User: How does this antibody Fv sit on its target, a nuclear transport factor 2 family protein from Sphingobium?

Target: MSREESAVEAIRNLKGRYFRVIDTKCFDELHDMLTEDAYFDLDDIVDRGPDGSILAPAQLAELFPGNQPAVVRGRADMVAFITAALSPVISIHHGFTPEIEVEGDSAKAIWPMEDIFFERAPPHGRIRQAYGHYVDVYRREGGVWRIAGQSLSFLHQRWFGKEGQAK

Starting design: VH: QVQLVQSGAEVKKPGSSVKVSCKASGYTFTSYFMHWVRQAPGQGLEWIGWIIPRSGTTEYNEKFKGKATITADESTNTAYMELSSLRSEDTAVYYCARDYGYSALEYWGQGTLVTVSS VL: DIQMTQSPSTLSASVGDRVTITCRSSQSSPLRRVDNNLEWYQQKPGKAPKLLIYKAKRLLSGVPARFSGSGSGTEFTLTISSLQPDDFATYYCFQEYLFKYTFGQGTKVEVK

Reply: Numbering runs sequentially along each chain. Light-chain CDR1 and CDR3 cover the target strands bearing E101, E103 and K108. Heavy-chain loops reach target E36, D37, Y39 and R73, while light-chain R58 pairs with target D41 and D44. All structures and outcomes here are model predictions, and experiments might disagree.

User: Heavy-chain S31 grazes target E36 and D37, and light-chain D35 forms a salt bridge with target K108. Is heavy-chain S31→N/light-chain D35→Y favourable for binding?

Reply: Strongly unfavourable, in the prediction. No reliable pose emerges. Tyrosine may be too bulky beside target K108, though either mutation could be responsible.

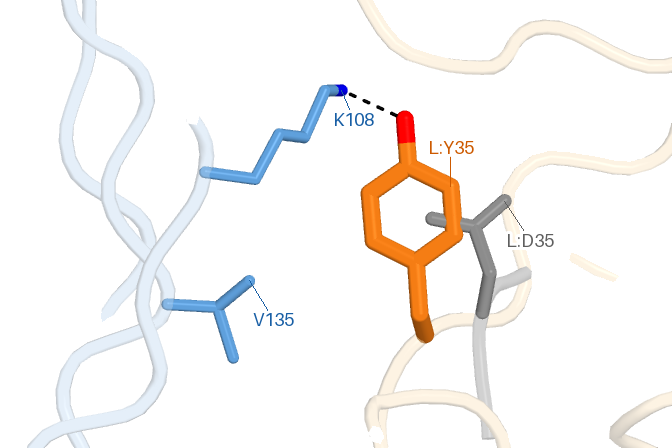
Light-chain D35→Y near target K108 and V135, with the old side chain gray, the new one orange and the target blue. Only one of the repeated predictions is pictured each time, with dashes for its possible hydrogen bonds; the discussion ignores those that don't recur across predictions.

User: Heavy-chain I52 brushes target R139, and light-chain L98 rests against target E103, S106, A107 and K108. Is binding better after heavy-chain I52→V/light-chain L98→Q?

Reply: No, it is predicted to be far worse. The model cannot place the antibody with confidence. Polar glutamine may be a poor substitute for leucine's close packing.

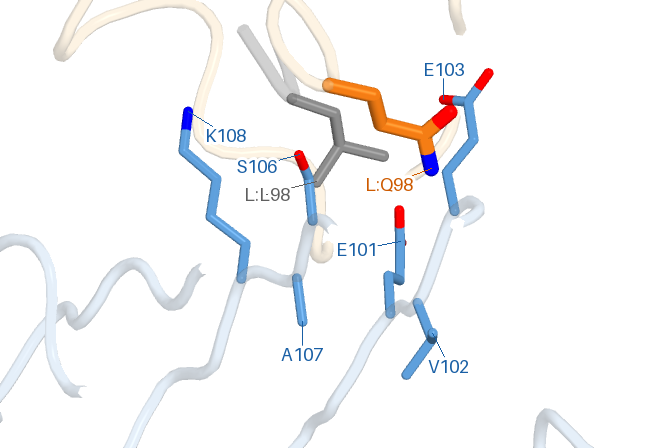
Light-chain L98→Q beside target E103, S106, A107 and K108.

User: Heavy-chain F33 lies against target D37, and heavy-chain Y102 against target Y39 and V71. What is the expected effect of F33→Y/Y102→P?

Reply: Essentially none is expected. The new tyrosine hydrogen-bonds to target D37 and R139, and the heavy-chain G101 backbone to target R73. Proline keeps target Y39 but loses V71, so gains and losses may cancel.

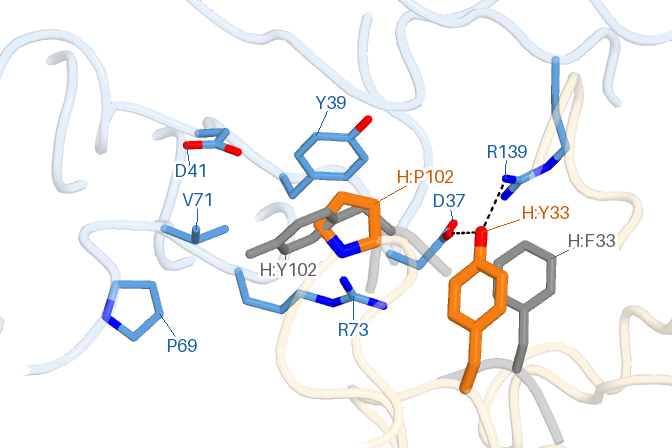
Heavy-chain F33→Y/Y102→P with target D37, Y39, V71 and R139.

User: Light-chain framework Y54 touches target P69. Is light-chain Y54→G/L98→I favourable or unfavourable?

Reply: Neither; the prediction looks neutral. Glycine gives up target P69, while isoleucine holds S106, A107 and K108 but not E103. A leucine-sized hydrophobe apparently suffices there.

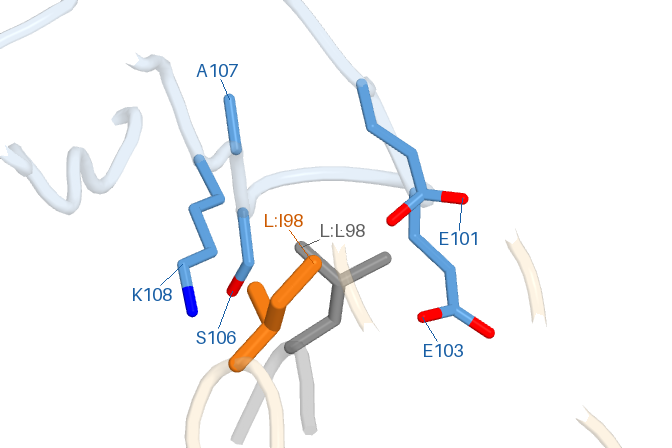
Light-chain L98→I against target S106, A107 and K108.

User: Heavy-chain T30 skims target E36, and heavy-chain Y100 leans on target R73, with a backbone hydrogen bond. Does T30→S/Y100→W improve binding?

Reply: No, modelled binding is worse. Serine makes no lasting contact. Tryptophan touches target V71 and R73 without that bond, and heavy-chain E106 pairs with R73. Light-chain S29 loses its hydrogen bond to target E101, suggesting that the larger ring shifts the fit.

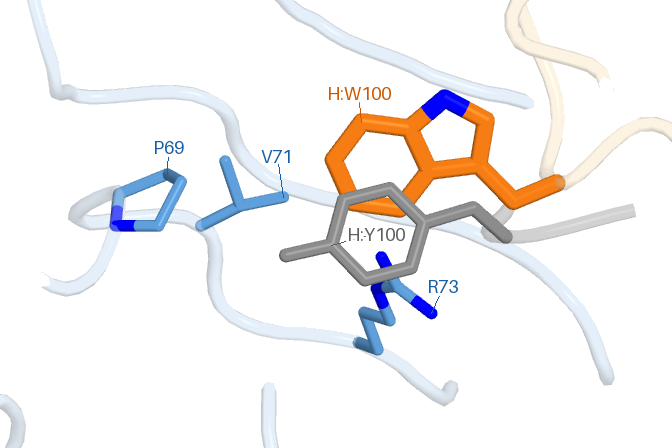
Heavy-chain Y100→W near target P69, V71 and R73.

User: What is expected from light-chain L98→H alone, at the target patch around A107?

Reply: Much weaker binding is expected, with no dependable pose. This isolates the position: a flat, polar ring probably cannot nestle against the strand as leucine does.

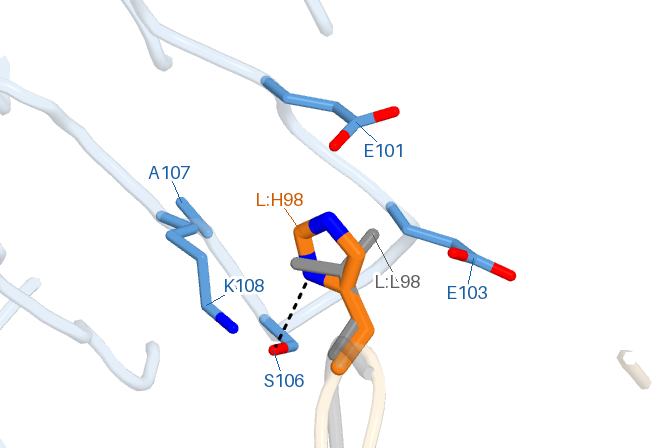
Light-chain L98→H beside target E103, S106, A107 and K108.

User: Is heavy-chain Y100→Q/light-chain L98→W favourable, changing the contacts with target R73 and that same patch?

Reply: It is computed to be very unfavourable. The placement becomes uncertain. Tryptophan may overcrowd the patch, and glutamine offers target R73 no ring, but their effects cannot be separated.

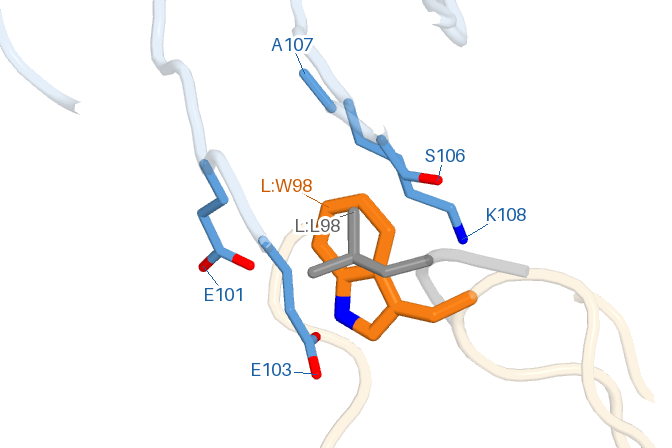
Light-chain L98→W near target S106, A107 and K108.

User: Heavy-chain R54 forms a salt bridge with target E36, and light-chain P30 has no stable contact. Is binding better after heavy-chain R54→K/light-chain P30→R?

Reply: No, far worse by prediction. Lysine touches target E36 without the bridge, and the new arginine only grazes target E101. Removing proline may also loosen the loop, since these contacts hardly explain so large a drop.

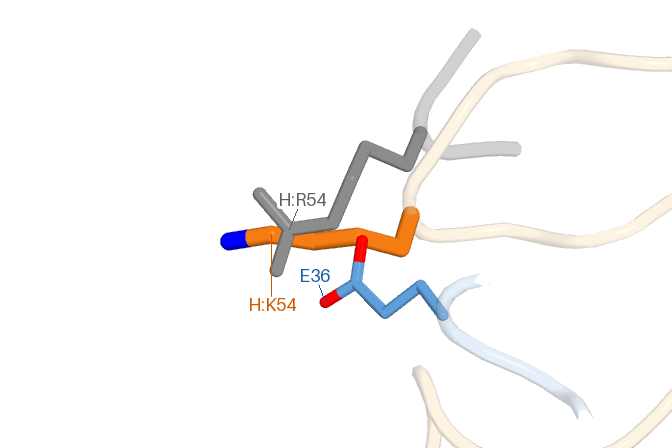
Heavy-chain R54→K beside target E36.

User: Light-chain Y97 hydrogen-bonds to target E101 and presses against it and K108. What should heavy-chain Y100→W/light-chain Y97→G do?

Reply: It is expected to diminish binding sharply. No convincing pose remains. The same tryptophan retains one in the earlier step, so stripping the light-chain ring is the likelier cause.

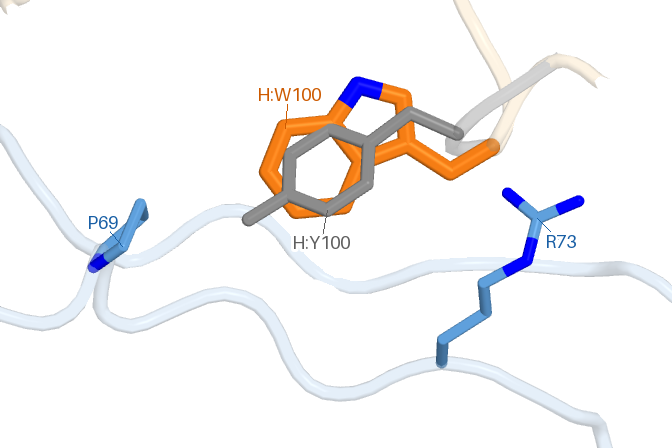
Heavy-chain Y100→W near target P69 and R73.

User: Is light-chain Y54→K/L98→R favourable, replacing the residues against target P69 and the A107 patch?

Reply: Heavily unfavourable, as modelled. The complex has no trustworthy arrangement. Both new side chains are positive, and arginine beside target K108 plausibly brings repulsion as well as excess length.

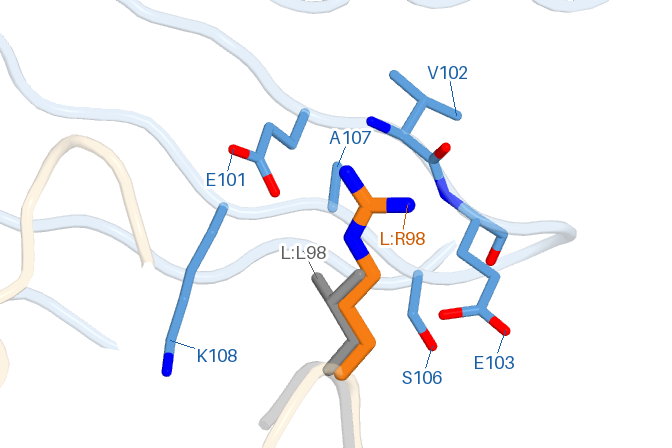
Light-chain L98→R near target E103, A107 and K108.

User: Light-chain N37 has no regular target contact. Is binding better with heavy-chain Y100→H/light-chain N37→D, which also changes the ring on target R73?

Reply: No, the prediction is much worse. The docking is unresolved. Histidine may cover the arginine less well, or the added negative charge may disfavour this acid-rich face.

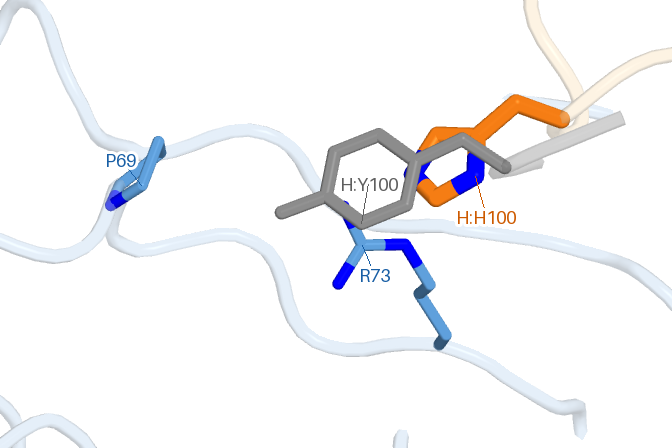
Heavy-chain Y100→H near target P69 and R73.

User: Heavy-chain S31 and I52 only brush the target, at E36/D37 and R139 respectively. What is the expected effect of S31→K/I52→Y?

Reply: It is expected to enhance binding, and becomes the parent sequence. Lysine forms a salt bridge with target D77, and tyrosine settles against target D37. Further bridges link heavy-chain D99 to target R73 and light-chain R32 to target E103. Longer side chains seem to turn marginal positions into useful ones, though the credit is shared.

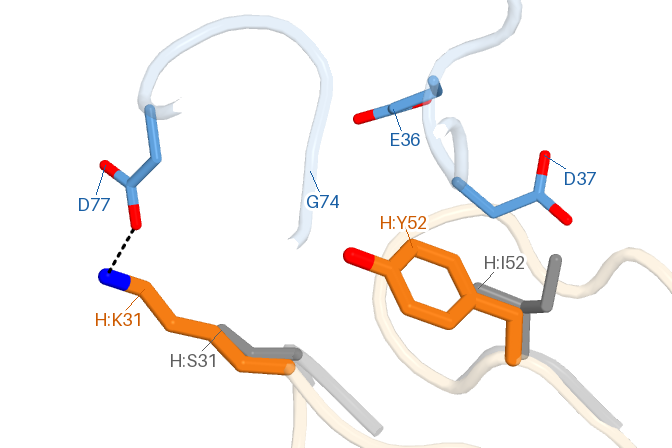
Heavy-chain S31→K/I52→Y with target E36, D37 and D77.

User: In this parent, light-chain D35 pairs with target K108, while light-chain Y97 touches K108 and hydrogen-bonds to target E101. Is D35→N/Y97→W favourable?

Reply: Favourable, according to the model, and both mutations carry forward. Asparagine has no persistent contact, so that bridge appears dispensable. Tryptophan spans target E103 and K108 and hydrogen-bonds to E103. Its broad ring plausibly suits their long side chains.

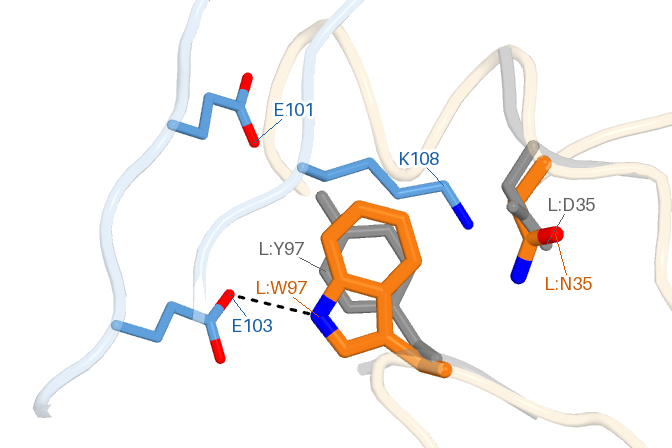
Light-chain D35→N/Y97→W near target E101, E103 and K108.

User: Heavy-chain Y52 rests on target D37, and the heavy-chain G101 backbone hydrogen-bonds to target R73. Is binding better after Y52→K/G101→S?

Reply: No, it is computed to be worse, so the parent stays. Serine keeps the backbone bond. Lysine bridges to target D37 and E141 but approaches positive R139, which may offset those gains. Light-chain W97 also loses its packing against target E103.

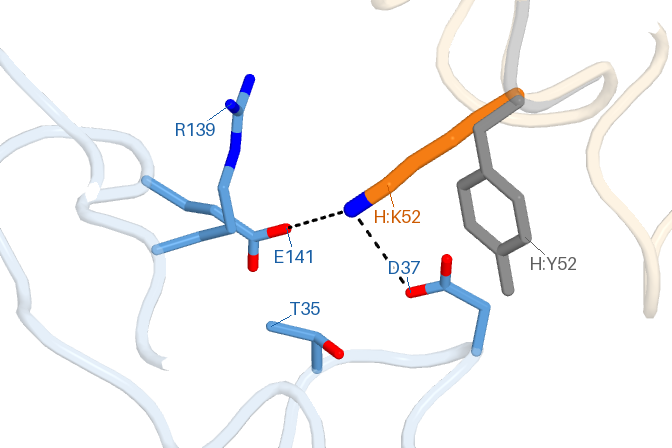
Heavy-chain Y52→K among target D37, R139 and E141.

User: What is expected from heavy-chain G101→S alone, at that bond to target R73?

Reply: Stronger binding is expected, making this the parent sequence. Serine now touches target P69 instead, and heavy-chain Y102 gains a hydrogen bond to target D41. Replacing glycine may steady the loop. This also implicates the lysine in the previous step's decline.

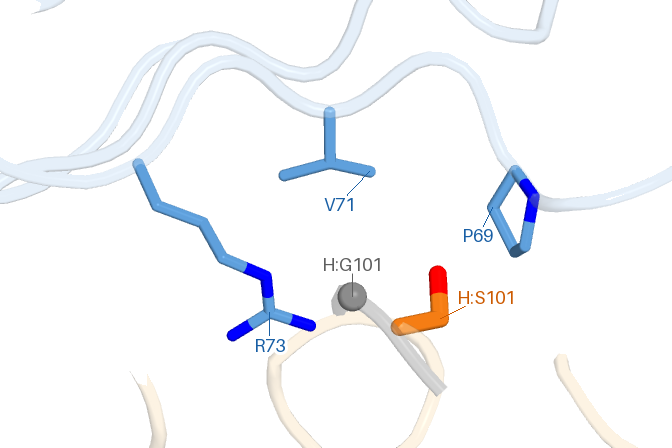
Heavy-chain G101→S near target P69, V71 and R73.

User: Neither heavy-chain T30 nor light-chain A56 holds a target contact. Is heavy-chain T30→S/light-chain A56→V favourable?

Reply: It looks neutral in the prediction, and the parent is kept. Neither new residue engages the target. Elsewhere, light-chain V34 gains contact with target V135, while light-chain R32 loses its bridge to target E103.

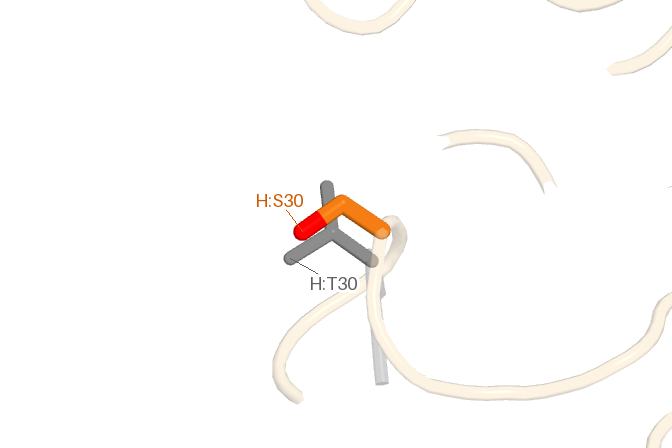
Close-up of heavy-chain T30→S, with no target residue near enough to draw.

User: Which design is best overall?

Reply: The one combining heavy-chain S31→K/I52→Y/G101→S with light-chain D35→N/Y97→W. It is predicted to bind far better than the start, with a confidently modelled interface.

Final design: VH: QVQLVQSGAEVKKPGSSVKVSCKASGYTFTKYFMHWVRQAPGQGLEWIGWIYPRSGTTEYNEKFKGKATITADESTNTAYMELSSLRSEDTAVYYCARDYSYSALEYWGQGTLVTVSS VL: DIQMTQSPSTLSASVGDRVTITCRSSQSSPLRRVNNNLEWYQQKPGKAPKLLIYKAKRLLSGVPARFSGSGSGTEFTLTISSLQPDDFATYYCFQEWLFKYTFGQGTKVEVK

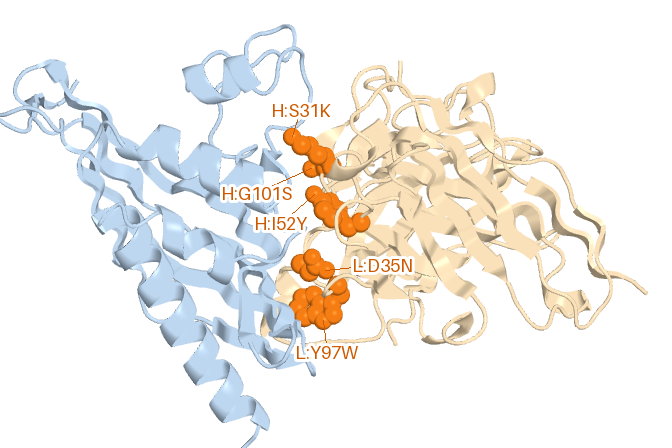
The final complex, with the target pale blue, the binder pale orange and mutated side chains as orange spheres.

User: What does this target want from a binder?

Reply: The predictions favour packing across the target's strands, ringed by charge pairs. On the light chain, that means a leucine-sized hydrophobe at 98 against target S106 to K108, and a large aromatic at 97 over target E103 and K108. Light-chain L31 and F99 extend the packing to target I110 and V137.

On the heavy chain, they favour tyrosine at 52 against target D37, tyrosine at 100 by target R73, and serine at 101 against target P69. Heavy-chain K31 and R54 and light-chain R32, K55 and R58 meet target acids, while heavy-chain D99 pairs with target R73.

They disfavour polar or oversized residues at light-chain 98 and lysine at heavy-chain 52, close to target R139. Glycine at light-chain 97 and replacements for heavy-chain Y100 also look risky, although those appear only alongside other mutations.